Minibinder design against an actinomycete Rieske domain

The binder covers a surface made of short strands and loops on a Rieske domain-containing protein from Actinomycetota. Acidic side chains line one side of this surface, and beside them lie loops bearing histidines, a tryptophan and several other nonpolar residues. The binder is an 82-residue helical miniprotein that meets the target with its first and third helices.

Target sequence: MTGVRACVLSDLADGAALRVEIDGRPVALVRLGDRVHAIDDTCSHADVSLAEGDVDVDECALECWKHGSLFDLETGEALTLPAIKPVAVHAVSLEADEVFVTLAGSATSTEGPGACWEGIA

Starting binder sequence: PSPEERRPFYRDMIRKMRPKQKKLRELVKNASAEKVDELIDEVDDNRIFRGFNFNNEEEKDFMDDLKKDIKKKLLEVKKEKQ

The predicted pose of the binder on its target:
């Protein structure tokens, strides 16, 4: 299942985050090499966009700009207070230079976290 | 203010605080309610954030707001563990 088309891969810069809407839900996409991660865009601590925060490639995480709540891109776990609750992690597939997202809980993501970073071609 | 207007200022403060916020998150994961009380005291007494110099009202306000949010979350966690 390919999911919902989110963007063209070339429009998502390496190390960058992009907010997209998937079936009416805001999702933060983060590219690390050839891997694209997708998590809920709404910080679980505050009602702000995570895609507007900073990507931390070394921690494999996305940092909320408000109080620095840091979320693991593979698990969605909150790594710093004030956030405690995780954000949902969504499945991503790459086909023909396009990024597709399948929301968690819709069709199910059967794959656990992969490598945070995949080699850049 | 918009995220873009606040981002450069907040980034500097956030990066200064991250080691402490990360340490607190790890300590809270498996903490008893009693341990969470100790952490709340450390936040209140500014012991965890000791050594940071703040040069203006905006930095002080950021720190005060951060500590307030952290304390609020620690109190919520304490109630869940009781």
């Amino acid at each position: 299942m390919t999911g919902v088309r989110a963007c063209v891969l070339s429009d998502l810069a390496d190390g960058a985050a992009l907010r997209v809407e998937i079936d009416g839900r805001p999702v933060a996409l983060v590219r690390l090499g050839d891997r694209v991660h997708a998590i809920d865009d709404t910080c679980s601590h505050a009602d702000v966009s995570l895609a507007e925060g900073d990507v931390d490639v070394d921690e494999c995480a996305l940092e909320c700009w408000k109080h620095g709540s840091l979320f693991d891109l593979e698990t969605g776990e909150a790594l710093t207070l004030p956030a405690i609750k995780p954000v949902a992690v969504h499945a991503v597939s790459l086909e023909a230079d396009e990024v597709f997202v399948t929301l968690a809980g819709s069709a199910t993501s059967t794959e656990g976290p992969g490598a945070c970073w995949e080699g850049i071609a | 203010p918009s995220p873009e207007e606040r981002r450069p200022f907040y980034r500097d403060m956030i990066r200064k605080m991250r080691p402490k916020q990360k340490k607190l998150r790890e300590l809270v994961k498996n903490a008893s309610a009693e341990k969470v009380d100790e952490l709340i005291d450390e936040v209140d007494d500014n012991r965890i954030f000791r050594g940071f110099n703040f040069n203006n009202e905006e930095e002080k306000d950021f720190m005060d707001d951060l500590k307030k949010d952290i304390k609020k979350k620690l109190l919520e966690v304490k109630k869940e563990k009781q």

All structures and binding effects here are computational predictions, and none rests on an experimental measurement. Each design makes one substitution in the reference, the best binder up to that point, and is compared with it. The starting binder is the first reference.

1. Valine in place of Lys22, in the binder's first helix, is predicted to bind more weakly. The lysine forms a salt bridge with target Glu59 and rests against target Thr80. Valine keeps the Thr80 contact but has no charge to offer the glutamate, which probably accounts for the loss. Lys22 stays.

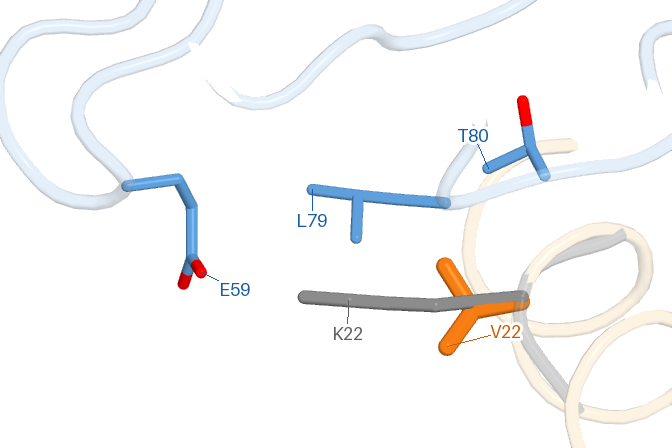
Valine in place of binder Lys22 near target Glu59, Leu79 and Thr80, with the old side chain in gray, the new one in orange and target residues in blue. Dashes in these pictures mark polar contacts in a single prediction; the text counts only contacts that most of the models share.

2. With glutamate in place of Arg15, also in the first helix, computed binding goes down. The arginine pairs with target Asp54 and Glu63, whereas the glutamate finds no lasting partner. A negative side chain appears poorly suited to this acidic strand surface, and the reference keeps Arg15.

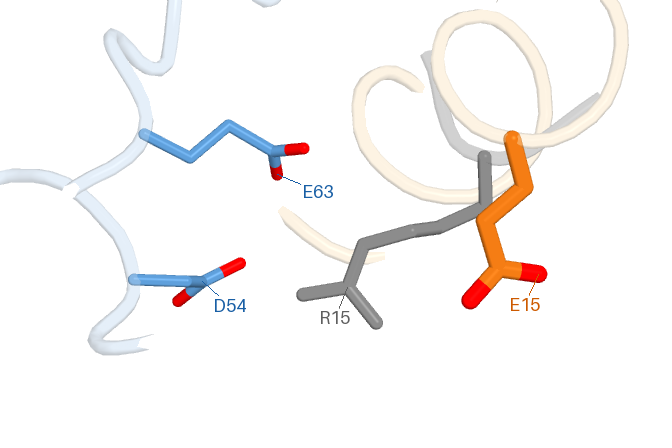
Glutamate in place of binder Arg15, with target Asp54 and Glu63.

3. Arginine in place of Leu66, in the third helix, is computed to be unfavorable. The leucine lies against target His67 and Pro82. Arginine stays on His67 and hydrogen-bonds to its backbone, but leaves Pro82. Binder Gln21 and Asp65 also lose their hydrogen bonds to His67, and Gln21 comes away from target Thr80. In this design the new bond may not repay those losses, and the leucine remains.

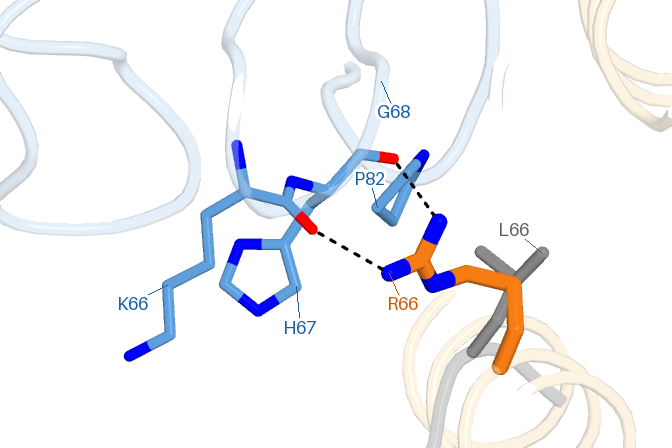
Arginine in place of binder Leu66, with target Lys66, His67, Gly68 and Pro82.

4. Isoleucine in place of Val28, in the first helix, is predicted to be neutral. Valine only grazes target Leu81, and the larger isoleucine packs against it. Meanwhile binder Arg15 loses its salt bridge to target Glu63, so a gain and a loss may cancel. The reference is unchanged.

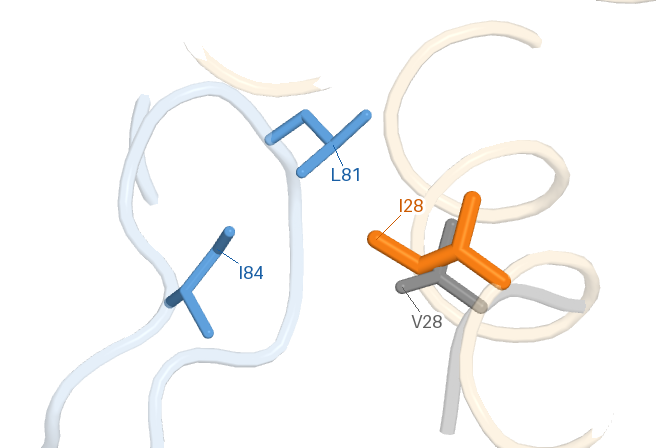
Isoleucine in place of binder Val28, with target Leu81 and Ile84.

5. Aspartate in place of Lys22 is expected to reduce affinity sharply. The complex cannot be modelled with confidence, so the new contacts are unknown. A negative charge where lysine paired with target Glu59 would plausibly turn attraction into repulsion, which fits a larger penalty than that of uncharged valine. The substitution is dropped.

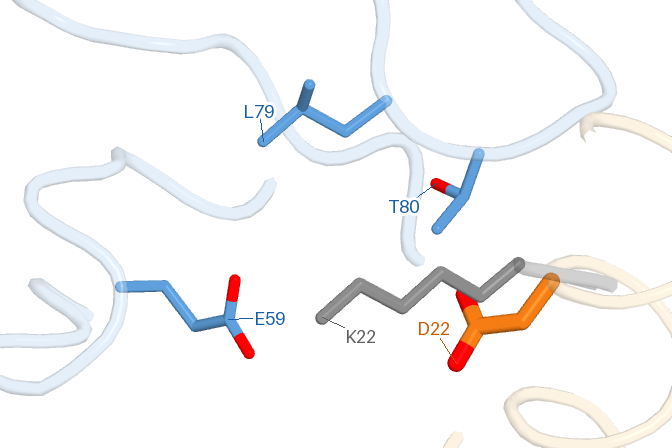
Aspartate in place of binder Lys22, with target Glu59, Leu79 and Thr80.

6. Aspartate in place of Arg11, in the first helix, is predicted to be deleterious. The arginine's salt bridge with target Asp54 gives way to a close approach between negative charges. One turn along the helix, binder Ile14 loses its packing on target Glu63, Trp65 and His67, suggesting that the repulsion also unsettles neighboring contacts. Arg11 is retained.

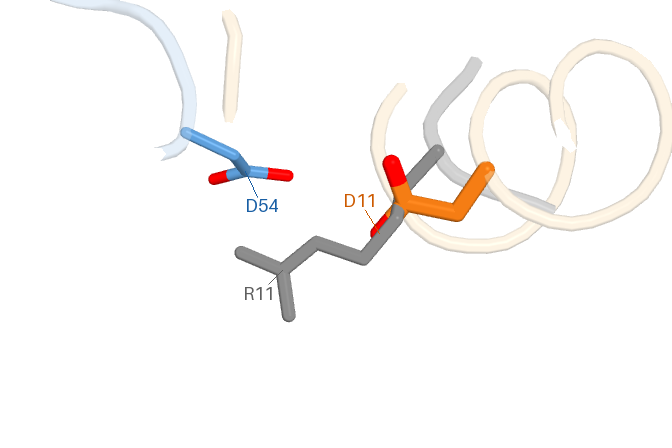
Aspartate in place of binder Arg11, with target Asp54.

7. With arginine in place of Lys22, computed binding goes up. Arginine keeps the salt bridge with target Glu59 and the packing on Thr80, and binder Arg18 now pairs with Glu59 as well. The broader charged group of arginine may help organize this cluster of charges. Together with valine and aspartate, it points to a preference for positive charge here. This design becomes the reference.

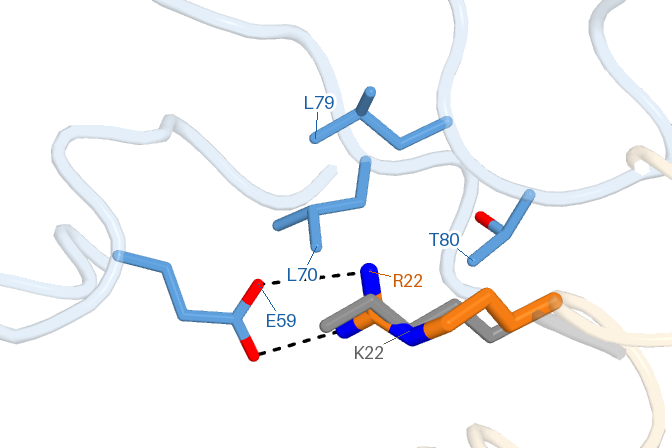
Arginine in place of binder Lys22, with target Glu59, Leu70, Leu79 and Thr80.

8. Arginine in place of Leu66, now alongside Arg22, is predicted to bind more weakly. It gives up target Pro82, stays against His67 and hydrogen-bonds to the backbone of target Lys66 and His67. Binder Lys73 gains contact with target Ile84, but binder Arg11, Gln21 and Asp69 lose packing on target Asp54, Thr80 and His67, respectively. These scattered losses may outweigh the gains in this setting, and the reference keeps leucine.

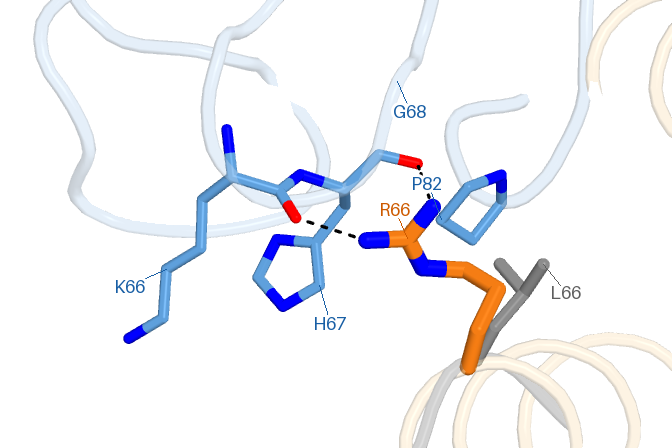
Arginine in place of binder Leu66, with target Lys66, His67, Gly68 and Pro82.

9. Glutamate in place of Arg25, in the first helix, is computed to be strongly unfavorable. The arginine lies along target Leu79, Thr80 and Leu81 and hydrogen-bonds to the backbone of Ala78 and Ile84. No reliable binding arrangement emerges for the glutamate design. Glutamate is shorter and cannot donate hydrogen bonds to backbone carbonyls, so it probably cannot hold this loop. Arg25 stays.

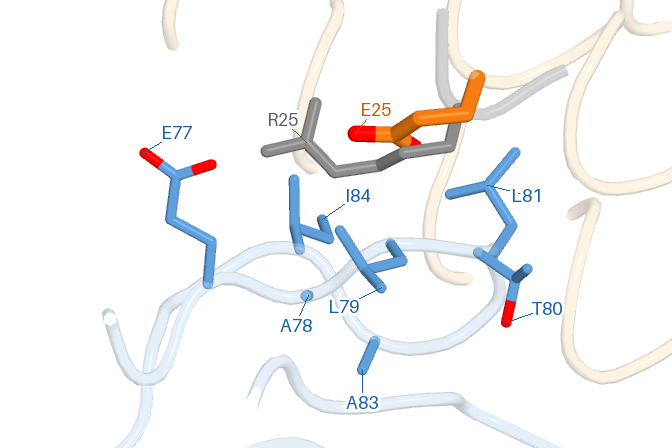
Glutamate in place of binder Arg25, with the target segment from Glu77 to Ile84.

10. Asparagine in place of Ile14, in the first helix, is expected to enhance affinity. Isoleucine packs against target Glu63, Trp65, His67 and Gly68. Asparagine keeps the packing on Glu63 and Gly68 and hydrogen-bonds to the backbone of Trp65 and Gly68, while binder Pro3 slips off Trp65. The loop's exposed backbone seems better served by a small amide than by a hydrocarbon. The new reference carries Asn14 and Arg22.

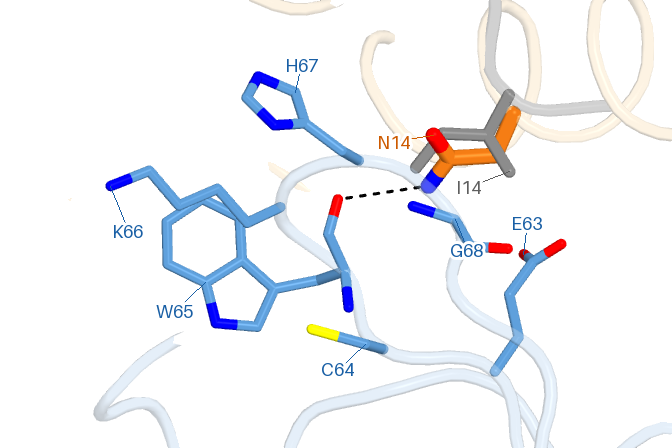
Asparagine in place of binder Ile14, with the target segment from Glu63 to Gly68.

11. Isoleucine in place of Pro3, at the start of the first helix, leaves computed binding about level. In the reference, the proline merely brushes target Glu52. Isoleucine packs on target Trp65, but binder Asn14 loses contact with target Glu63. The added nonpolar contact brings no evident net benefit and is not carried forward.

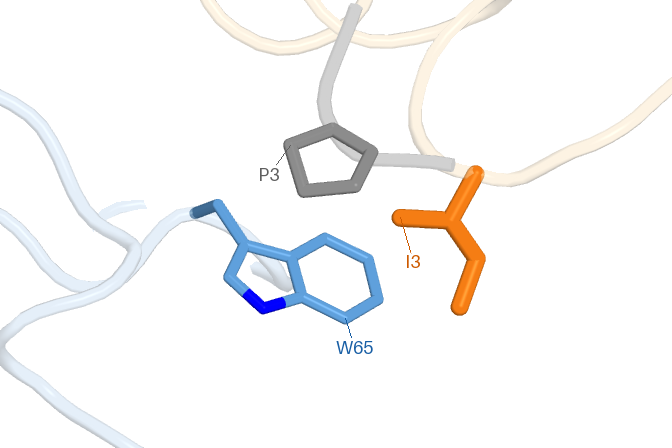
Isoleucine in place of binder Pro3 near target Trp65, with the old binder laid onto the new pose.

12. Serine in place of Arg25 is predicted to be deleterious. Serine touches target Thr80 and hydrogen-bonds to the backbone of Leu81, but the arginine's bonds to Ala78 and Ile84 are gone. Binder Gln21 also loses its Thr80 contact and its backbone bond to Leu81, and binder Ile70 comes off Leu81. Taken with glutamate, this suggests that the position needs reach as well as hydrogen-bond donors. The reference keeps arginine.

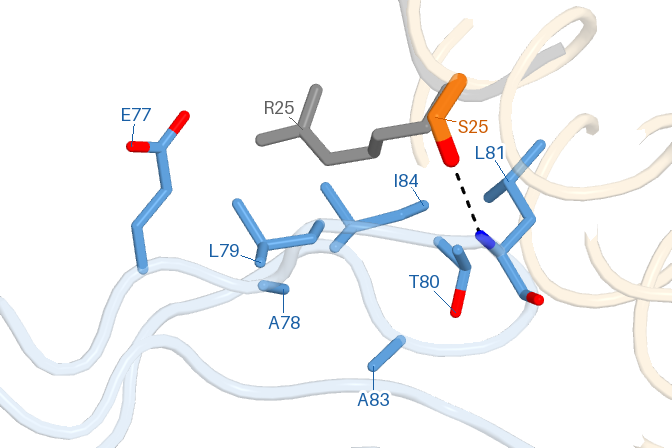
Serine in place of binder Arg25, with the target segment from Glu77 to Ile84.

13. Glutamine in place of Arg6, early in the first helix, is predicted to be neutral. In the current reference, this arginine forms a salt bridge with target Glu52 and leans on Trp65. Glutamine makes no persistent contact, so those interactions seem to contribute little, perhaps because they lie at the edge of the interface. The substitution is not adopted.

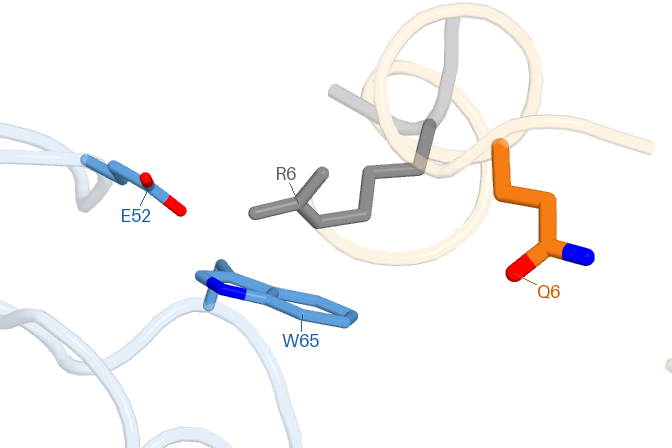
Glutamine in place of binder Arg6, with target Glu52 and Trp65.

14. With glycine in place of Lys29, late in the first helix, computed binding is essentially unchanged. The salt bridge to target Glu77 disappears and nothing replaces it. This may be another peripheral pair whose charges are nearly as well satisfied by water. The reference stands.

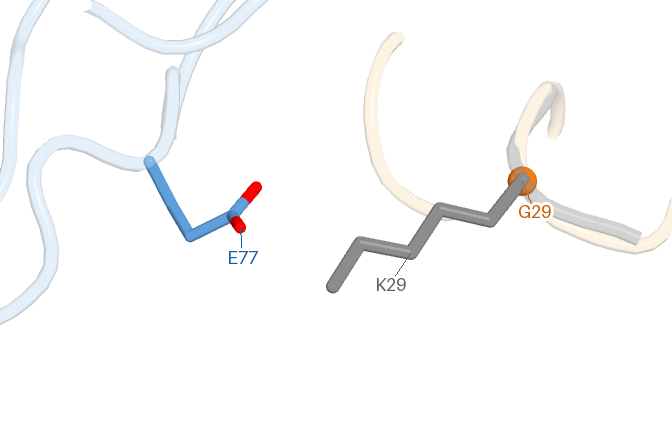
Glycine in place of binder Lys29, with target Glu77.

15. Tyrosine in place of Lys73, in the third helix, is predicted to bind much more weakly. The lysine lies against target His45 and Pro82, whereas the ring settles on Leu81 and Ile84. Binder Arg25 loses its hydrogen bond to the Ile84 backbone, and binder Lys29 parts from target Glu77. The bulky ring probably intrudes on the loop that Arg25 holds. Lys73 remains.

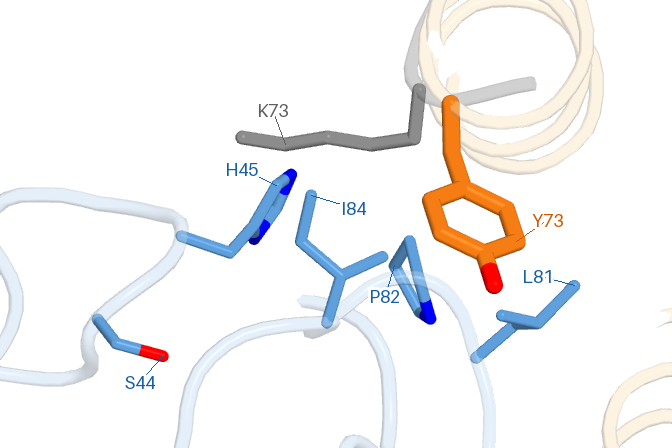
Tyrosine in place of binder Lys73, with target Ser44, His45, Leu81, Pro82 and Ile84.

16. Tyrosine in place of Pro3 is expected to have little effect on affinity. The proline's faint contact with target Glu52 is exchanged for packing on Trp65. As with isoleucine, covering the tryptophan from this end of the helix seems to add little, and the proline stays.

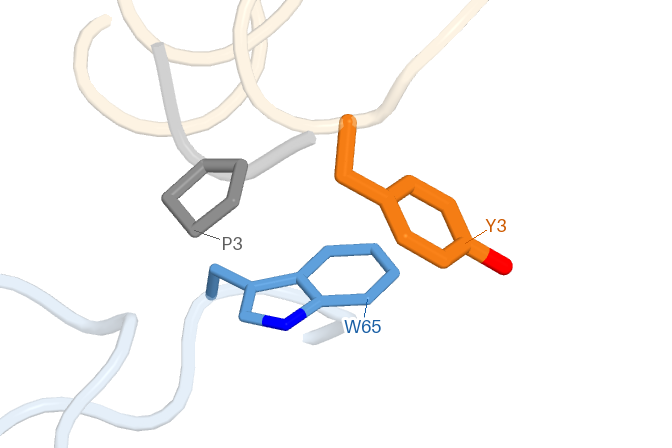
Tyrosine in place of binder Pro3 near target Trp65, with the old binder laid onto the new pose.

17. Alanine in place of Lys73 is computed to be neutral. It loses target His45, keeps Pro82 and touches Ile84. The lysine's charge and length therefore appear dispensable, which supports bulk as the cause of tyrosine's penalty. The reference is unchanged.

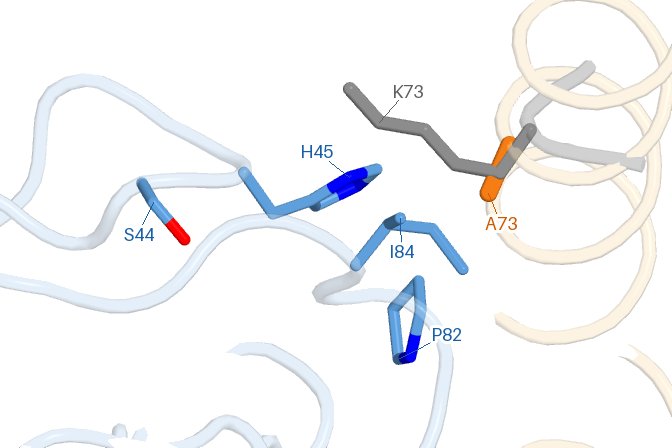
Alanine in place of binder Lys73, with target Ser44, His45, Pro82 and Ile84.

18. Arginine in place of Leu66, now alongside Asn14 and Arg22, is predicted to bind more tightly. It again leaves target Pro82, packs on His67 and hydrogen-bonds to the backbone of target Lys66 and His67. Binder Asn14 and Asp69 lose hydrogen bonds to target Gly68 and His67, respectively, and binder Gln21 comes off Thr80. The arginine's own contacts match those in design 8, so they do not explain the reversal. That design differs only in lacking Asn14, which binds the same target loop and may make the arginine easier to accommodate. This design becomes the reference.

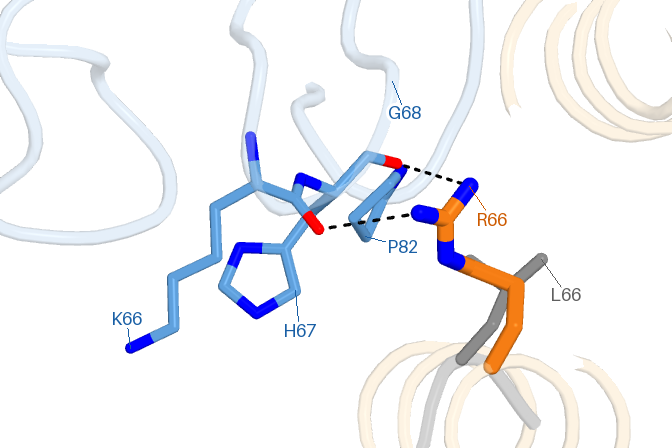
Arginine in place of binder Leu66, with target Lys66, His67, Gly68 and Pro82.

The best design overall carries Asn14, Arg22 and Arg66. Its interface is modelled with confidence, and it is predicted to bind far more tightly than the starting binder.

Final binder sequence: PSPEERRPFYRDMNRKMRPKQRKLRELVKNASAEKVDELIDEVDDNRIFRGFNFNNEEEKDFMDDRKKDIKKKLLEVKKEKQ

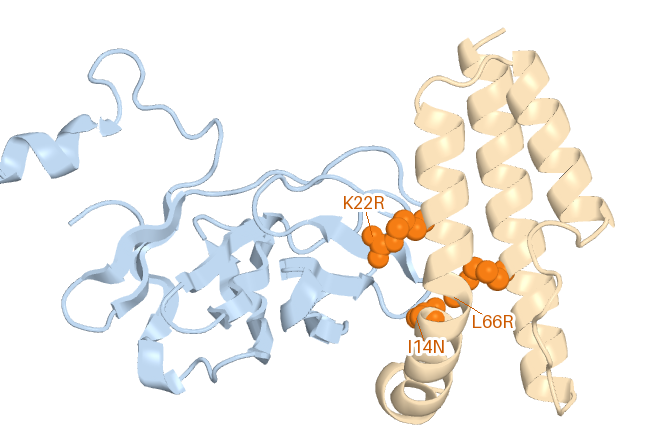
The whole final complex, with the target in pale blue, the binder in pale orange and the side chains that differ from the start as orange spheres.

The predictions favor positive charge along the binder's first helix, facing the target's acidic side: Arg11 and Arg15 toward Asp54 and Glu63, and arginine over lysine at position 22 toward Glu59. Arg15 makes no lasting contact in the final model, although reversing its charge is computed to be unfavorable in the starting binder. Binder Arg18 pairs with target Asp56, Glu59 and Glu63, and binder Gln21 bonds to the backbone of target His67 and Leu81. Both look central, but neither is tested by substitution.

Against the target's loops, the predictions favor side chains that hydrogen-bond to exposed backbone. Binder position 25 calls for the long arginine that spans target Ala78 to Ile84, and position 14 prefers asparagine to isoleucine beside target Trp65. Arginine at binder position 66 is favored only in the design that already has Asn14, so they are best carried together.

The substitutions to avoid, by these predictions, are acidic residues at binder positions 11, 15, 22 and 25, loss of the charge at 22, a short side chain at 25, and a bulky ring at 73, where lysine or alanine is accepted. Binder positions 3, 6, 28 and 29 tolerate the substitutions tried and offer no computed gain from them.